# Fitting a nanobody to a thioesterase domain

The nanobody in this study covered a helix, the loop following it and a neighbouring strand on a thioesterase domain-containing protein from Pseudomonadota. This surface mixes hydrophobic side chains with polar groups and exposed backbone.

Target sequence: MKADERHLNPLGGVHGGFAATVLDSVTGCAVHSMLEAGVGYGTIDLNIKMCRPIPQNVELLATGNVINLSKNLGISEGKIVDENGKIYAYASATCMIIRK

Starting nanobody: EVQLVESGGGLVQPGGSLRLSCAASGSISSADDMAWYRQAPGKGRELVAGILALDVIVYADSVKGRFTISRDNAKNTLYLQMNSLRPEDTAVYYCAFSVRVGGGGIRKVYWGQGTLVTVSS

Backbone model:
Amino acid sequence: MKADERHLNPLGGVHGGFAATVLDSVTGCAVHSMLEAGVGYGTIDLNIKMCRPIPQNVELLATGNVINLSKNLGISEGKIVDENGKIYAYASATCMIIRK
Amino acid sequence: EVQLVESGGGLVQPGGSLRLSCAASGSISSADDMAWYRQAPGKGRELVAGILALDVIVYADSVKGRFTISRDNAKNTLYLQMNSLRPEDTAVYYCAFSVRVGGGGIRKVYWGQGTLVTVSS
Repeated sequence: MKADERHLNPLGGVHGGFAATVLDSVTGCAVHSMLEAGVGYGTIDLNIKMCRPIPQNVELLATGNVINLSKNLGISEGKIVDENGKIYAYASATCMIIRK
Repeated sequence: EVQLVESGGGLVQPGGSLRLSCAASGSISSADDMAWYRQAPGKGRELVAGILALDVIVYADSVKGRFTISRDNAKNTLYLQMNSLRPEDTAVYYCAFSVRVGGGGIRKVYWGQGTLVTVSS
């Protein structure tokens, strides 16, 4: 993933919401990837740690993985790292599993 | 409302290549996540590759370096280039688009009908 000028705040920095949007998607996608077809989900909690500023025009890696999956809840985590493993942001998420 | 139509499946030999397409109809220009899933006979549906919010790209470990996901926003089309195909890649491939609806982070996922990929001699 890469931030660009579309993600700048009014002072020219990368928007704080950029990391949150990415982490919301990777944590949600991780839970969804463990669900059967037709099963829905919704994120009810996303807790984010902003560890380092996201640099403009630098490629970073976002990952998500499931911590726990029960019948009604999926717990997942995600992180944004560089190629050296340095952590830029971390999140935990709770997703409600919606069965019909 | 969104409709998704996959195409590009077929029979190929091991080592071959295929390119799958998923055309979205309607006004789904605001999809948050777009992904390819696959389901082999007797198995559950698994994530193959995705383009998530802000162009975050993910791959299943089993396809990294062999498959490439991409999209054409002007055509509302998601692609999967599959190279170095193996018999284990045999499956029905589905595209899925997800959008946020309402409050509270709820997502609606739209699925295509699937396109069959068979890799055998």

Residues are numbered sequentially along each chain, without an antibody numbering scheme. At the start, the binder's CDR2 loop lay against the target helix from Phe18 to Cys29, and CDR1 reached target Ser25. CDR3 spanned target Asp24, His32 and the strand carrying Tyr41, while framework residues met the end of the helix.

All structures and binding effects were computed with a model, and none was measured. Each round mutated the best design so far, and its mutations were kept only if predicted binding improved.

## Round 1: I106L

I106L was predicted to match the starting design as a binder. In CDR3, Ile106 had rested on target Ile98, whereas leucine only grazed that residue and the nearby strand. Close packing here appeared dispensable, but with no gain, isoleucine stayed.

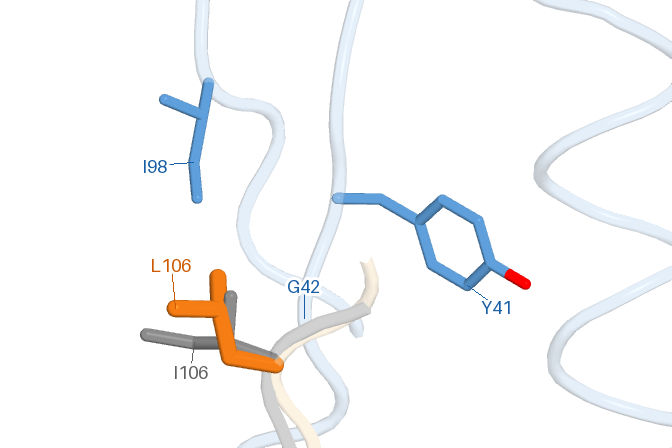
I106L beside target Tyr41, Gly42 and Ile98, with the old side chain gray, the new one orange and target residues blue. Here and below, any dashes link polar atoms that lie close in one sampled model; the text counts only contacts that most of the models share.

## Round 2: V56L

V56L made no appreciable difference to modelled complex formation. Val56 in CDR2 had packed against target Met1, Val22 and Ala62. Leucine kept only Val22, and binder Asp33 lost its hydrogen bond to target Ser25, losses the interface apparently tolerated.

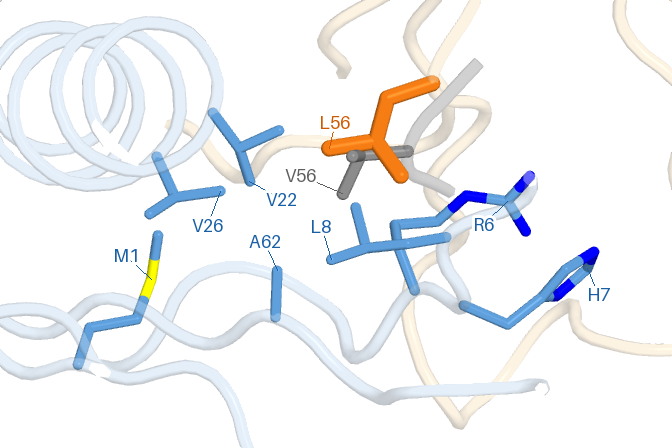
V56L among target residues including Met1, Val22 and Ala62.

## Round 3: D55I/V56I

With D55I/V56I introduced, predicted affinity fell. Binder Asp55 had lightly touched target Met1 and Arg6, beside the hydrophobic contacts of Val56. The variant could not be placed reliably, so its contacts could not show whether the lost charge or the added bulk was responsible.

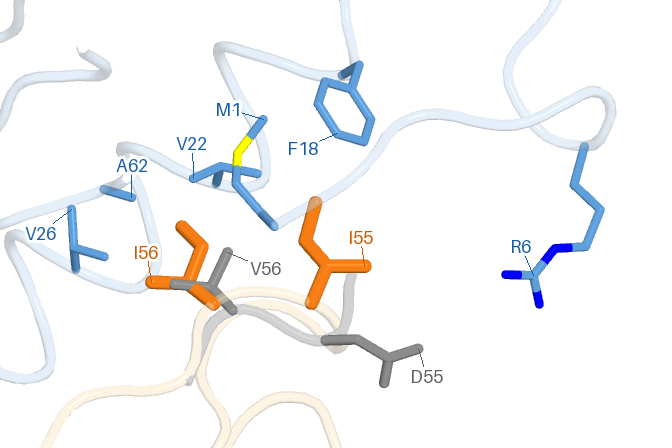
D55I/V56I laid onto the earlier pose, near target Met1, Arg6 and Val22.

## Round 4: V109P

In this binder, V109P reduced predicted binding. Val109 in CDR3 had leaned on target His32, and no dependable arrangement emerged with proline. Proline restricts the backbone and lacks an amide hydrogen, which may have disturbed how CDR3 lay along the target.

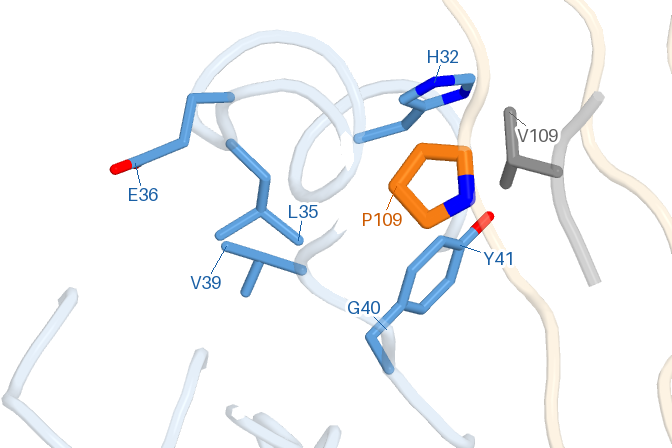
V109P near target His32, Leu35, Val39 and Tyr41.

## Round 5: L52S

Against L52S, the starting design remained the better predicted binder. Leu52 in CDR2 had covered target Ser25, Val26 and Cys29. The variant's position was uncertain, but a small, polar serine probably could not replace leucine on this largely nonpolar patch of helix.

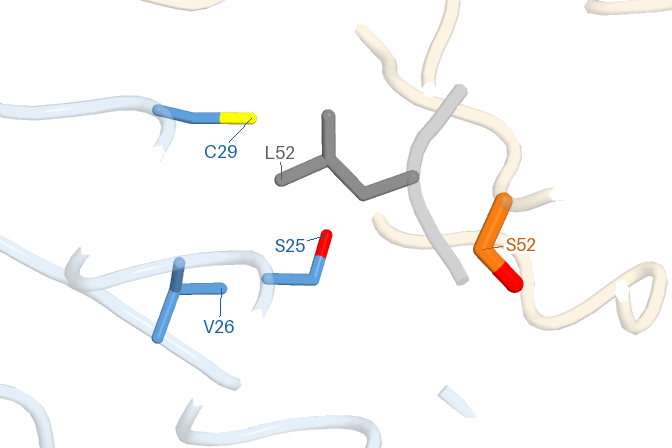
L52S facing target Ser25, Val26 and Cys29.

## Round 6: V56F/R107G

The computed consequence of V56F/R107G was a large loss of binding. Binder Arg107 had formed a salt bridge with target Asp24 and hydrogen-bonded to its backbone. It had also held target Tyr41 through packing and hydrogen bonds, including a backbone pairing.

The variant had no trustworthy pose. Removing the arginine side chain was a plausible cause, although phenylalanine may also have crowded the site around target Val22.

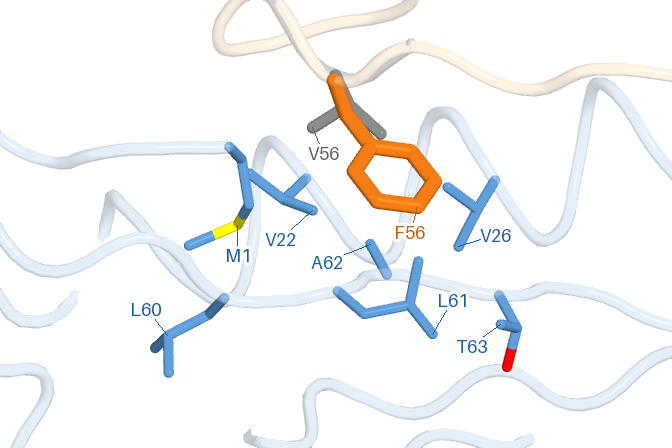
V56F laid onto the earlier pose, near target Met1, Val22, Val26 and Ala62.

## Round 7: D55E/V109L

With D55E/V109L in place, predicted affinity held steady. Binder Glu55 only brushed target Arg6. Leu109 kept the contact with target His32, added packing against Leu35, Val39 and Tyr41, and formed backbone hydrogen bonds with Gly38 and Val39. The richer contacts brought no net benefit, and neither mutation was kept.

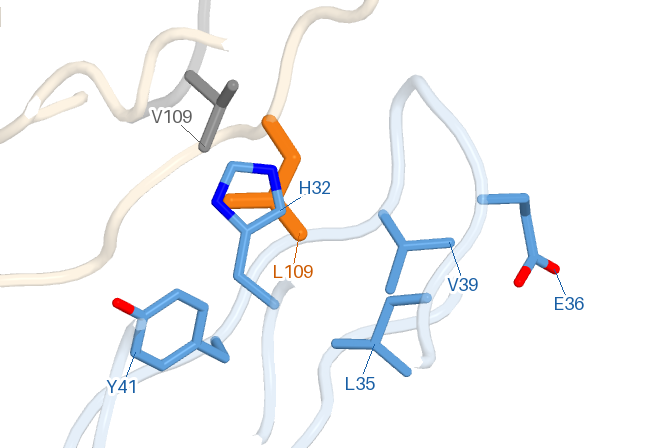
V109L beside target His32, Leu35, Val39 and Tyr41.

## Round 8: L54N/G105N

L54N/G105N left modelled binding essentially unaltered. Binder Leu54 had packed against target Phe18, Thr21 and Val22, whereas asparagine merely skimmed Arg6 and Thr21. Binder Asn105 hydrogen-bonded to the backbone of target Thr43, as glycine had, while binder Asp33 lost its bond to target Ser25. The contacts did not explain why these losses cost so little.

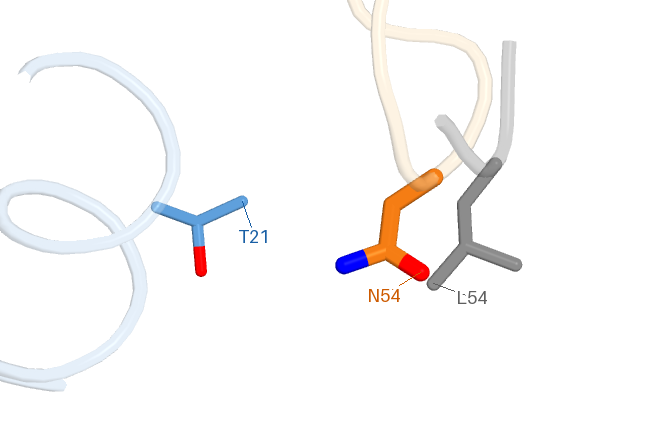
L54N near target Thr21, with the old binder laid onto the new pose.

## Round 9: V56H

V56H was predicted to fall short of the starting design. Valine's contacts with target Met1, Val22 and Ala62 gave way to an unresolved interface. Since leucine had been tolerated, this hydrophobic site may suit an aliphatic side chain better than a polar ring.

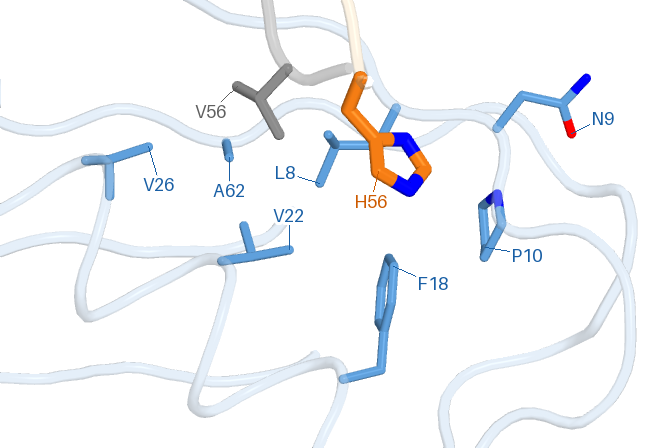
V56H among target residues including Phe18, Val22, Val26 and Ala62.

## Round 10: L52K/G105A

For L52K/G105A, the modelled effect on complex formation was a loss, and the binder's placement was unclear. Lysine put a charge where Leu52 had covered the target helix, while alanine may have constrained the backbone where Gly105 had bonded to target Thr43. Round 5 made position 52 the likelier culprit, without proving it.

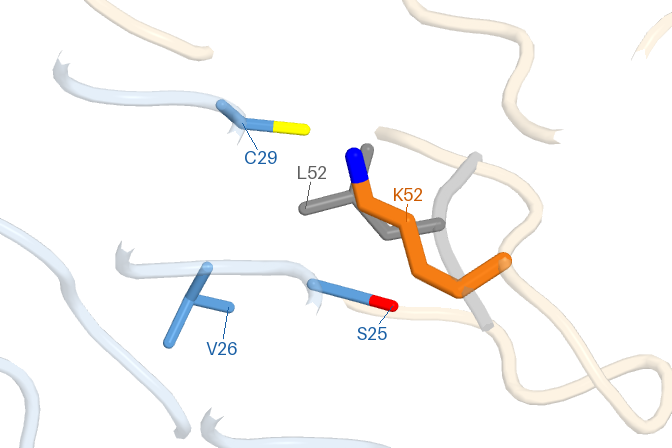
L52K beside target Ser25, Val26 and Cys29.

## Round 11: D33G/L52N

Once D33G/L52N was introduced, predicted affinity fell sharply. The pair removed both the side chain that hydrogen-bonded to target Ser25 and the leucine covering Ser25, Val26 and Cys29. No reliable complex emerged. The result again fitted a need for hydrophobic packing at binder position 52, though Gly33 could have shared the blame.

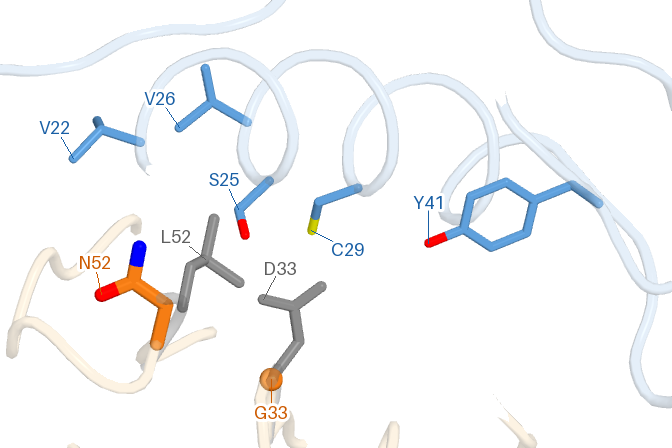
D33G/L52N laid onto the earlier pose, near target Ser25, Val26 and Cys29.

## Round 12: R107L/V109N

R107L/V109N weakened computed binding. Leucine could not reproduce the salt bridge from binder Arg107 to target Asp24, and asparagine put a polar group where Val109 had met target His32. Either could have hurt, and the new geometry was too uncertain to interpret.

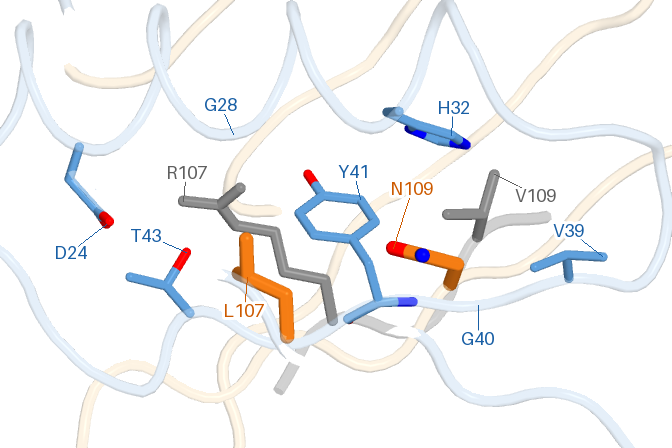
R107L/V109N near target Asp24, His32 and Tyr41.

## Round 13: D33N/V109A

D33N/V109A was predicted to outperform the starting design and became the best design so far. Binder Asn33 kept the hydrogen bond to target Ser25 and added packing on Cys29. Ala109 still touched target His32 and gained backbone hydrogen bonds with Gly38 and Val39.

Those bonds had also appeared in round 7 without a gain, so they were unlikely to be the whole explanation. Removing a negative charge near target Asp24 may have helped, but neither mutation was tested alone.

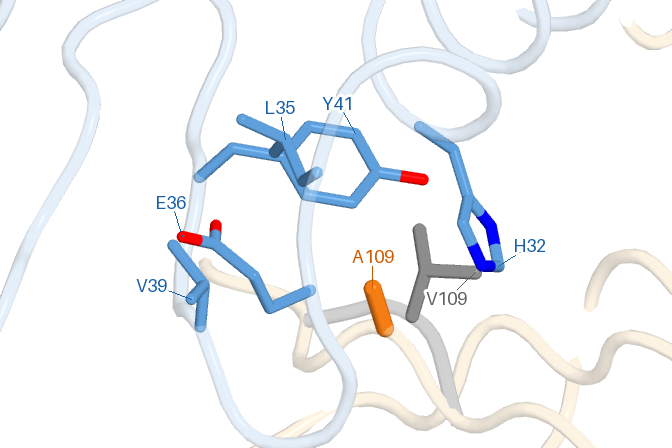
V109A near target His32, Val39 and Tyr41, with the old binder laid onto the new pose.

## Round 14: V56M/A109S

V56M/A109S brought a large predicted loss in complex formation. Binder Val56 had been resting on target Met1, Phe18 and Val22, and Ala109 on target His32. With no credible pose to inspect, methionine's length and serine's polarity both remained possible causes.

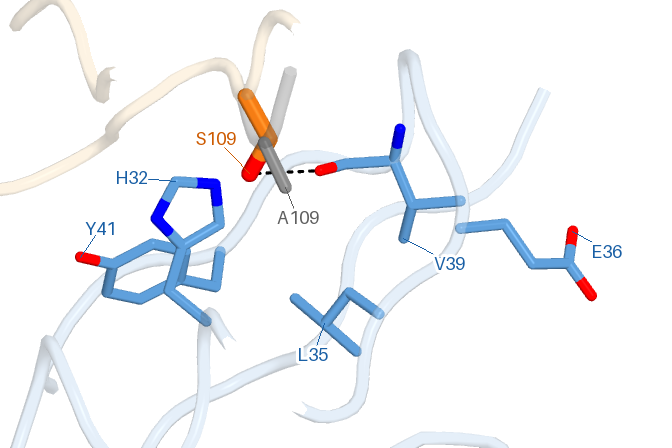
A109S beside target His32, Leu35, Val39 and Tyr41.

## Round 15: V58I

With V58I added, predicted affinity rose, and the mutation was carried forward. Val58 in CDR2 had only grazed target Met1 and Ala62, and isoleucine extended that light contact to Val26. It may have filled the hydrophobic edge better, although such faint contacts did not fully explain the gain.

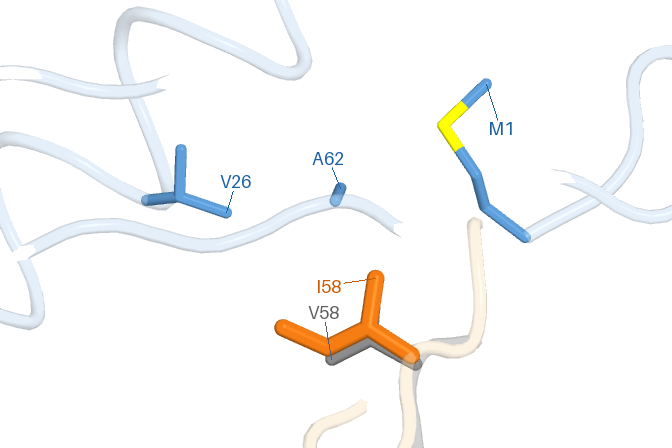
V58I near target Met1, Val26 and Ala62.

## Round 16: N33R/D55N

In this binder, N33R/D55N boosted predicted binding, and both mutations were kept. Arg33 gave up the bond to target Ser25 but still packed on Cys29. It formed a salt bridge with target Asp24 and hydrogen-bonded to that residue's backbone and to Tyr41, while binder Arg107 lost its own salt bridge to Asp24.

Binder Asp55 had by then formed a salt bridge with target Arg6, whereas Asn55 made no stable contact. Elsewhere, binder Lys64 gained packing on target Glu59, and binder Ser98 bonded to target His32 and packed on Tyr41. Arginine's reach and charge plausibly drove the gain, but the pair was not separated.

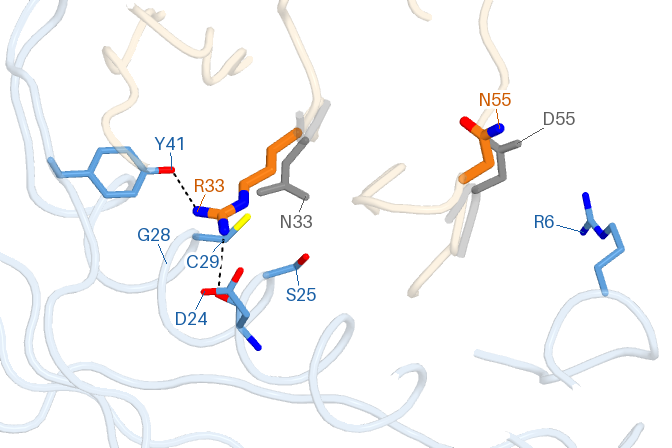
N33R/D55N with target residues including Arg6, Asp24, Cys29 and Tyr41.

## Round 17: R33S

Against R33S, the best design so far remained by far the better predicted binder. Serine lost the links to target Asp24 and Tyr41 and scarcely reached Cys29. Binder Ser98 also lost its contacts with target His32 and Tyr41, and binder Tyr110 its backbone hydrogen bond to His32. This single change suggested that Arg33 both gripped the target and supported neighbouring CDR3 contacts.

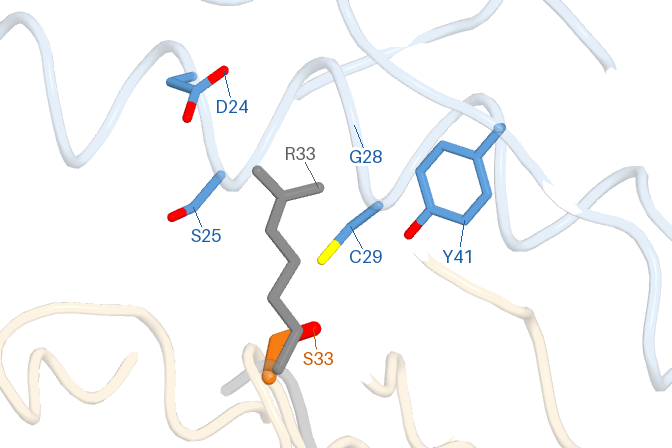
R33S near target Asp24, Cys29 and Tyr41.

## What this target wants from a binder

The overall best design came from round 16 and carried D33R/D55N/V58I/V109A relative to the start. It was predicted to bind far better than the starting nanobody, with a confidently modelled interface.

Final nanobody: EVQLVESGGGLVQPGGSLRLSCAASGSISSADRMAWYRQAPGKGRELVAGILALNVIIYADSVKGRFTISRDNAKNTLYLQMNSLRPEDTAVYYCAFSVRVGGGGIRKAYWGQGTLVTVSS

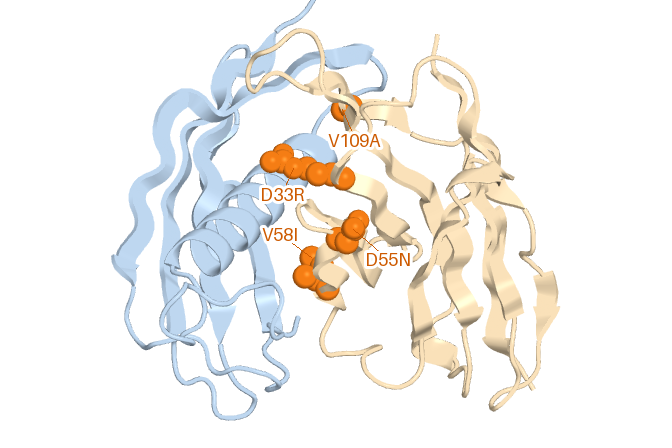
The final complex, with the target pale blue, the binder pale orange and side chains that differ from the start as orange spheres.

The predictions favored arginine at binder position 33, long enough to reach target Asp24 and Tyr41. They also favored retaining binder Arg107 against Tyr41, although it was only ever replaced alongside another mutation. Along the target helix, they supported aliphatic binder side chains: leucine at 52, valine or leucine at 56, and isoleucine at 58. Alanine at 109 suited the best design, packing on target His32 while its backbone paired with Gly38 and Val39.

Binder positions 54, 105 and 106 each tolerated a substitution. The clearest changes to avoid, on these predictions, were serine at 33 or 52, histidine at 56 and proline at 109. Other polar residues at 52 or 109, and phenylalanine or methionine at 56, were also suspect, though on the weaker evidence of paired mutations.